# Substitutions in a minibinder against the UPF0235 protein Dred_0717

The starting design is a helical minibinder of 69 residues that lays its first helix across β-strands of its target, the UPF0235 protein Dred_0717. All structures and binding outcomes described here are computed, not measured.

Target sequence: MFDIKEDQNGVVVKVRVQPRASKNSLAGEMEGALKVRLTAPPVDGAANEACCKFFGELFGVAKSKVEIIAGHTGRNKLVHIQGVTEKQARFILK

Starting design: MTREQFDIVFELATDPEFRRLIREASRRLARRQGADADALTDAELFPYDLSDDVVWAVAQEVLRRRAAQ

The two are predicted to dock like this:
Amino acid sequence: MFDIKEDQNGVVVKVRVQPRASKNSLAGEMEGALKVRLTAPPVDGAANEACCKFFGELFGVAKSKVEIIAGHTGRNKLVHIQGVTEKQARFILK
Amino acid sequence: MTREQFDIVFELATDPEFRRLIREASRRLARRQGADADALTDAELFPYDLSDDVVWAVAQEVLRRRAAQ
Repeated sequence: MFDIKEDQNGVVVKVRVQPRASKNSLAGEMEGALKVRLTAPPVDGAANEACCKFFGELFGVAKSKVEIIAGHTGRNKLVHIQGVTEKQARFILK
Repeated sequence: MTREQFDIVFELATDPEFRRLIREASRRLARRQGADADALTDAELFPYDLSDDVVWAVAQEVLRRRAAQ
């Protein structure tokens, strides 16, 4: 099971990003982090923007409702998704 | 950032003080880069990427404030 915390406004998820992938996809979990493959290169915030867009599309929320809280320059990130519960997130992210 | 530090930050990630201080740090970065930080919404702060060192410093400050209670 990947690690997730609920606050009053949404959820925080540990995410491990694999950039330069062939497609955007969920790729299981590793050590409590959700593995996410992104096509974006790991430069100039492109991976961060792609990550926020990916989670926004997955949860049906605007990209602006998805925030990188930590790990902005690394592959291990904390992502907050506004407007969802832990139960909804675990169902969607499996 | 070390695995241990990242796990501590995760435990703090739902703390409103941590979140406020992170956003304050992003506004300072935006100002240094010439943006009108007071006009930015919280969502518009996203492009102002904080280094791992800054995020860790915020986490340490939150822990220090808790210990001072």

In binder helix 1, Phe6, Val9, Phe10 and Ala13 cover a patch around target Val12 and Leu78, while Arg3, Asp7 and Glu11 pair with target Glu31, Lys14 and Lys5, respectively. Helix 2 meets target Glu67 and Ile69, and helix 3 and the following loop reach target Asn48 and His72.

Each variant is built on and compared with the reference, the best design so far. Its substitutions are carried forward only if it becomes the new reference. Residues belong to the binder unless assigned to the target.

## Asp49→Gln/Asp52→Ser/Ala57→Arg

Computationally, this variant binds comparably to the starting design. Loop residue Gln49 stays against target His72, and adds contact with target Asp44 and a hydrogen bond to target Asn48, without evident net benefit. In helix 4, position 52 only grazes the target and position 57 makes no lasting contact.

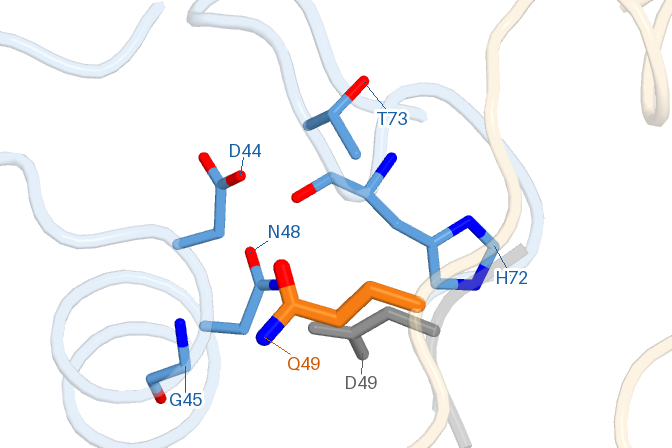
Asp49→Gln (old side chain gray, new orange) with target Asp44, Asn48 and His72 (blue). Here and below, any dashes link polar atoms that lie close in one sampled model; the text counts only contacts that most of the models share.

## Phe46→Ala

Predicted affinity improves, and this variant becomes the reference. Phe46 in helix 3 lies against target Asn48, Glu49, Cys52 and Ile68, whereas alanine has no stable partner. The ring may fit there at some cost to the rest of the interface, but the contacts alone do not explain the gain.

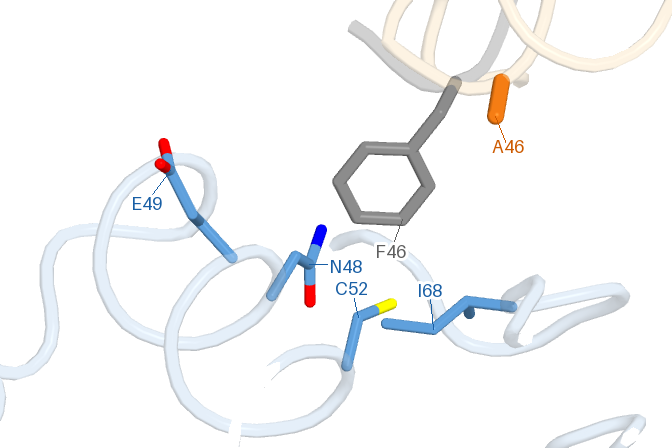
Phe46→Ala with target Asn48, Glu49, Cys52 and Ile68.

## Arg19→Leu/Ala43→Val

This pair falls far short of the reference in predicted binding. Arg19 in helix 2 forms salt bridges with target Asp7 and Glu67 and rests on target Ile69 and His80. Leucine keeps only the Ile69 contact. Losing the charge pairing is the likely cause, although Val43, now touching target Ser64, may contribute.

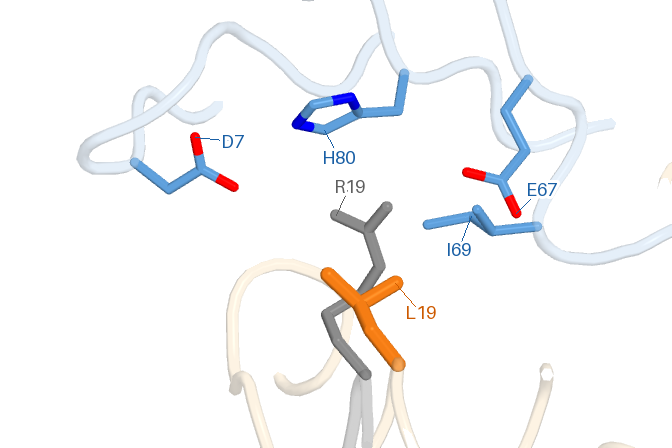
Arg19→Leu with target Asp7, Glu67, Ile69 and His80.

## Phe10→Tyr/Asp52→Gln

With these substitutions, recognition of the target is expected to deteriorate sharply. Phe10 sits among target Asp3, Ile4, Lys5, Val12, Lys14 and Leu78. Tyrosine keeps most of this packing and hydrogen-bonds to the backbone of target Ile4, while Gln52 remains peripheral. Burying a hydroxyl may be costly, but the contacts offer no clear explanation.

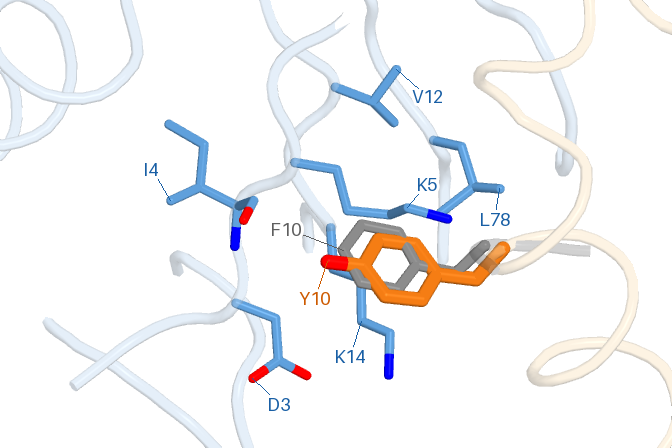
Phe10→Tyr with target Ile4, Lys5, Val12 and Leu78.

## Val9→Arg/Ala13→Leu/Asp49→Leu

The prediction marks this variant as a much worse binder. In the reference, Val9 and Ala13 touch target Leu78 and Val12, respectively, and Asp49 hydrogen-bonds to target Asn48. The variant cannot be placed reliably, so its contacts are unknown. Larger side chains could plausibly keep helix 1 from seating.

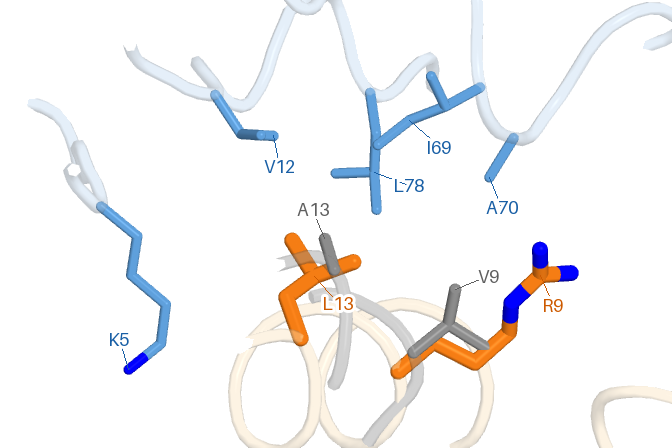
Ala13→Leu and Val9→Arg with target Val12, Ile69 and Leu78.

## Phe10→Trp/Thr14→Lys

In the model, this variant binds far less favorably than the reference. Tryptophan retains the neighbors of Phe10 and adds target Val13, but Phe6 and Asp7 lose target Lys14, and Val9 loses target Leu78. The larger ring may displace the helix. In the adjoining loop, lysine keeps threonine's contact with target Asp7 but not with target Lys5.

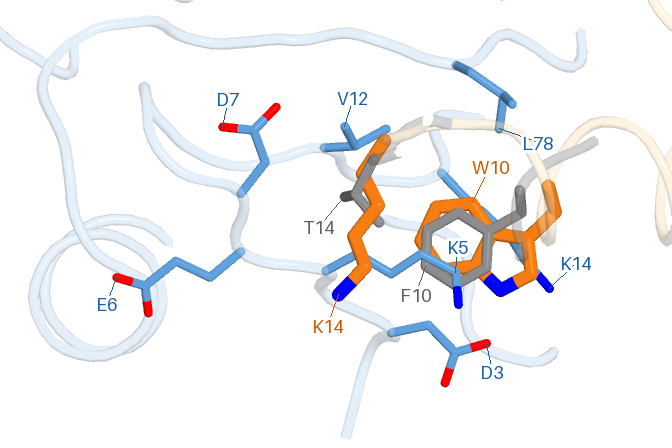
Phe10→Trp and Thr14→Lys with target Lys5, Asp7, Val12 and Leu78.

## Asp49→Leu/Val55→Lys

Predicted affinity diminishes. Leu49 gives up the hydrogen bond to target Asn48. In helix 4, where valine makes only glancing contact, Lys55 hydrogen-bonds to target His72 and the backbone of target Ile69. These gains apparently fail to offset the losses, which include the salt bridge from Arg19 to target Glu67.

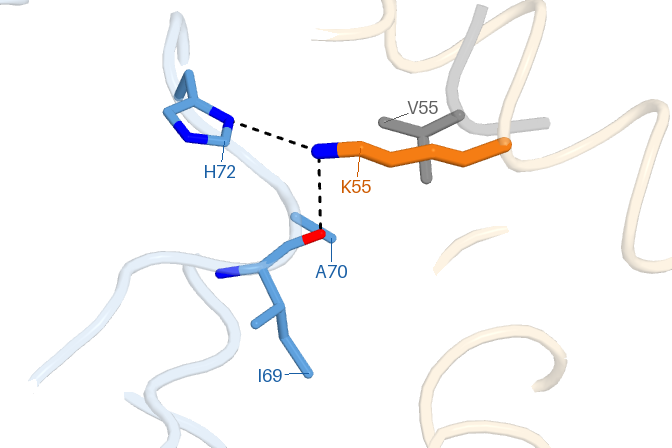
Val55→Lys with target Ile69, Ala70 and His72.

## Asp7→Glu/Phe10→Arg

This pair greatly underperforms the reference in computed binding. Glu7 preserves the salt bridge to target Lys14, but of the phenyl ring's partners Arg10 retains only target Leu78. A flexible, charged side chain is probably a poor replacement on this largely nonpolar patch.

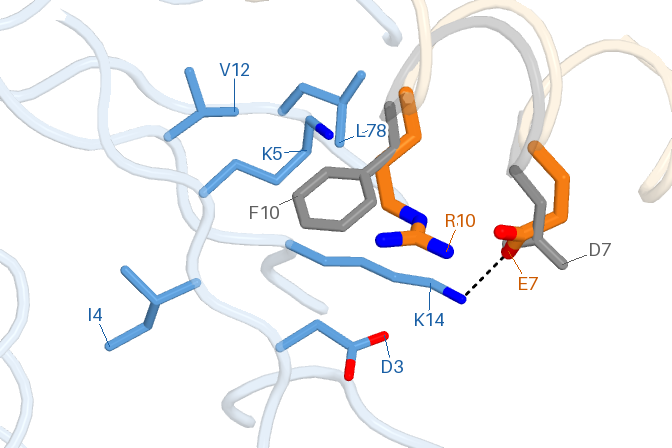
Phe10→Arg and Asp7→Glu with target Val12, Lys14 and Leu78.

## Ser26→Arg/Pro47→Gly

With these changes, recognition is predicted to improve, and the variant becomes the reference. Ser26 in helix 2 has no persistent contact, whereas the longer arginine forms a salt bridge with target Glu67 and hydrogen-bonds to target His72 and the backbone of target Ile68. Position 47 stays off the target, though neighboring Ala46 now touches target Glu67. Arginine offers the more direct explanation, but glycine may help by loosening helix 3.

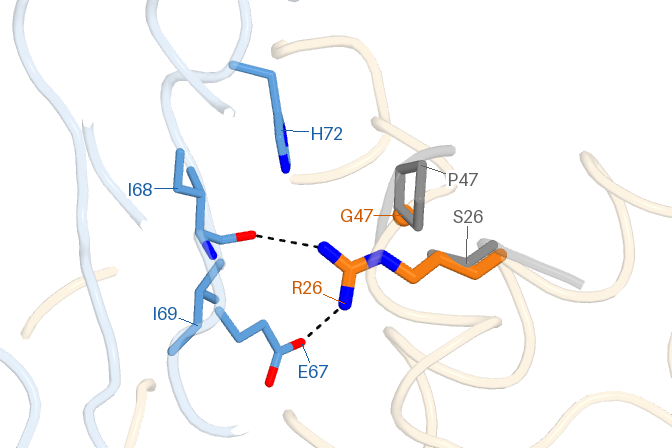
Ser26→Arg and Pro47→Gly with target Glu67, Ile68 and His72.

## Asp7→Glu

By prediction, this is probably a neutral change. The longer acid keeps the salt bridge to target Lys14 but also approaches target Asp3, whose like charge may cancel any benefit of added reach.

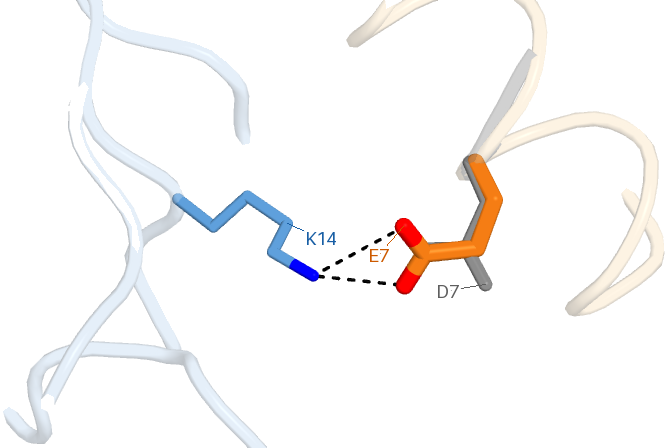
Asp7→Glu with target Lys14.

## Glu11→Ile/Phe18→Arg

Computationally, this variant binds less well than the reference. Ile11 keeps the backbone hydrogen bond to target Lys5 but cannot form the salt bridge. In helix 2, Arg18 trades packing against target Ile69 for a hydrogen bond to its backbone, and Arg19 loses target Glu67, Ile69 and His80. Either substitution could be responsible.

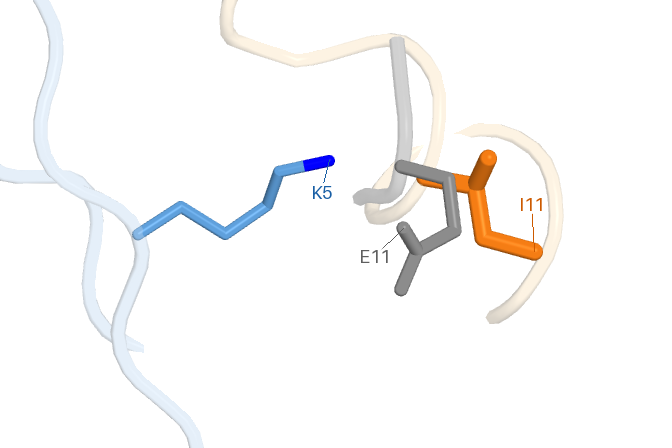
Glu11→Ile with target Lys5.

## Phe10→Ile/Ala46→Lys

Predicted affinity drops steeply. Unlike phenylalanine, isoleucine misses target Asp3, Ile4 and Val12, and the salt bridges from binder Arg3 and Asp7 disappear. Lys46 adds a hydrogen bond to the backbone of target Ser64. A loosened helix 1 seems the likelier cause.

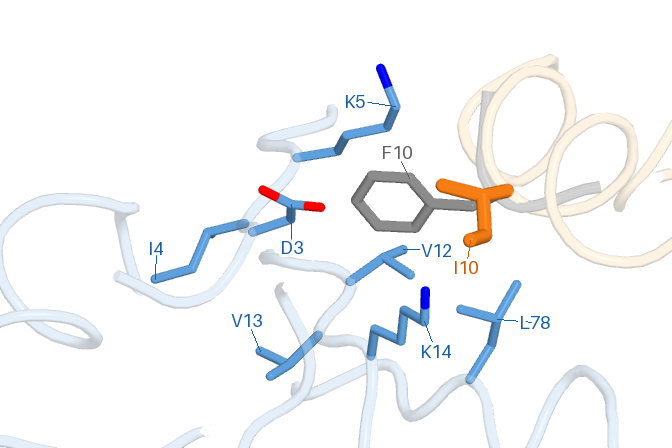
Phe10→Ile with target Asp3, Ile4, Val12 and Leu78.

## Phe10→Lys

This single substitution ranks far below the reference in modelled binding. Lysine pairs with target Asp3 and still touches target Leu78, but the ring's other packing is lost, along with the salt bridges from binder Arg3 and Asp7. The new ion pair apparently cannot replace broad nonpolar contact.

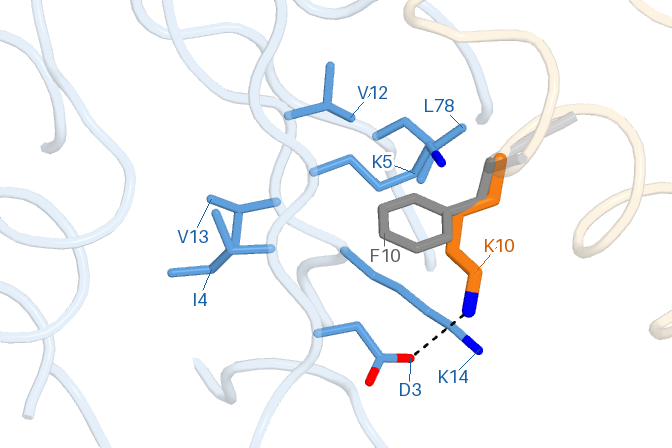
Phe10→Lys with target Asp3, Val12 and Leu78.

## Thr14→Val/Ala46→Trp/Asp49→Gln

With this set, recognition is expected to remain about the same. Val14 and Gln49 keep their predecessors' partners. Trp46 adds a hydrogen bond to the backbone of target Ser64, while Arg26 loses its bond to target His72. Bulk at position 46 thus seems tolerable here, where it lies against target Glu67 instead of the original Phe46 site.

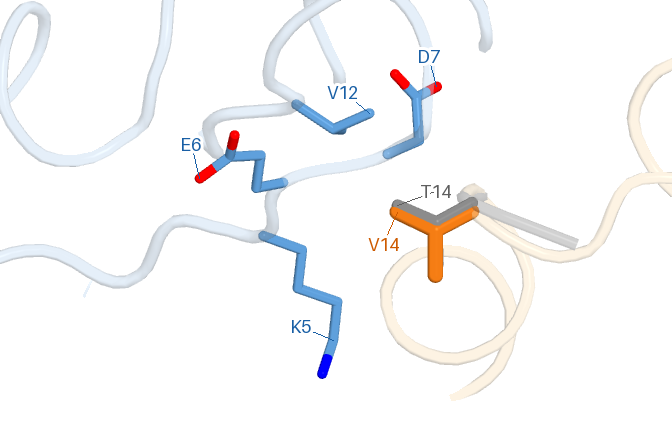
Thr14→Val with target Lys5 and Asp7.

## Asp49→Tyr

The prediction points to a neutral change. Tyrosine replaces the hydrogen bond to target Asn48 with packing and stays against target His72, which loses its bond to Arg26. This loop position appears to accept quite different side chains.

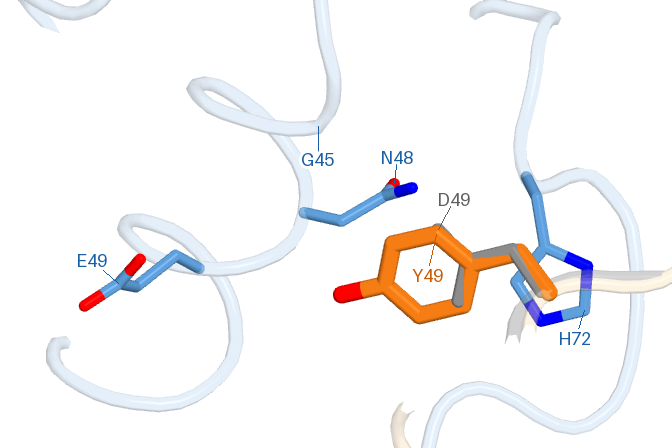
Asp49→Tyr with target Asn48 and His72.

## Asp7→Glu/Asp49→Glu/Val58→Ala

In the model, this variant binds more favorably than the reference and replaces it. Glu7 adds packing to its salt bridge with target Lys14, though it sits near the like charge of target Asp3. Glu49 keeps the contacts with target Asn48 and His72, and position 58 in helix 4 stays clear of the interface. Since Asp7→Glu alone is neutral, the gain presumably involves the other substitutions, but the contacts do not show how.

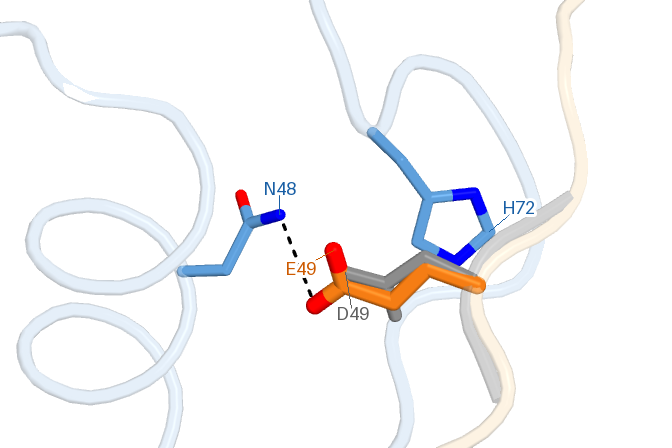
Asp49→Glu with target Asn48 and His72.

## Phe10→Leu

Predicted affinity is greatly diminished. Leucine touches target Asp3, Lys5 and Leu78 but loses target Ile4, Val12 and Lys14. Hydrophobicity alone seems insufficient without the reach and flat shape of the ring.

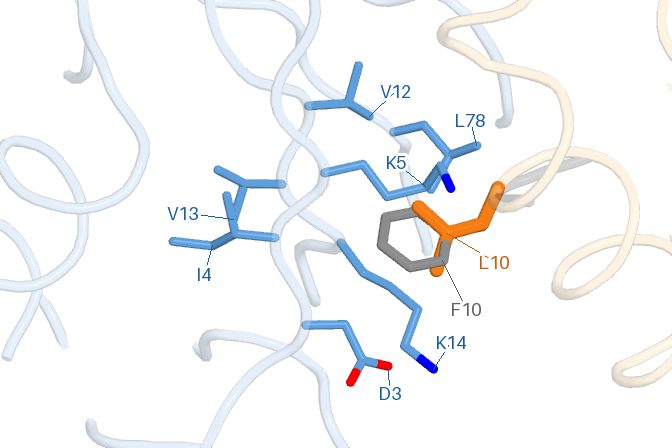
Phe10→Leu with target Ile4, Val12, Lys14 and Leu78.

## The final design and what the target favors

The best design carries Asp7→Glu/Ser26→Arg/Phe46→Ala/Pro47→Gly/Asp49→Glu/Val58→Ala. It is predicted to bind far better than the starting design, and its interface is modelled with confidence.

Final design: MTREQFEIVFELATDPEFRRLIREARRRLARRQGADADALTDAELAGYELSDDVVWAAAQEVLRRRAAQ

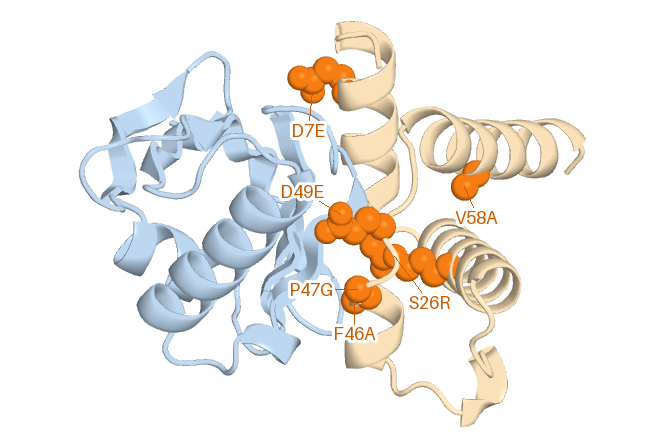
The final complex, with the target pale blue, the binder pale orange and side chains that differ from the start as orange spheres.

Above all, the predictions favor phenylalanine at binder position 10, against target Val12 and Leu78. Leucine and lysine are each very costly alone, and variants containing tyrosine, tryptophan, arginine or isoleucine there also fare far worse. Around it, the favored design keeps aromatic Phe6, small nonpolar residues at 9 and 13, and acids at 7 and 11 facing target Lys14 and Lys5.

On helix 2, the predictions favor arginines at 19 and 26 converging on target Glu67, although this evidence comes from combined substitutions. Alanine is preferred to phenylalanine at 46, and position 49 accommodates an acid, glutamine or tyrosine. The models argue against crowding helix 1, removing its charge pairs, or adding hydrogen bonds at the expense of the contacts made by Phe10 and Arg19.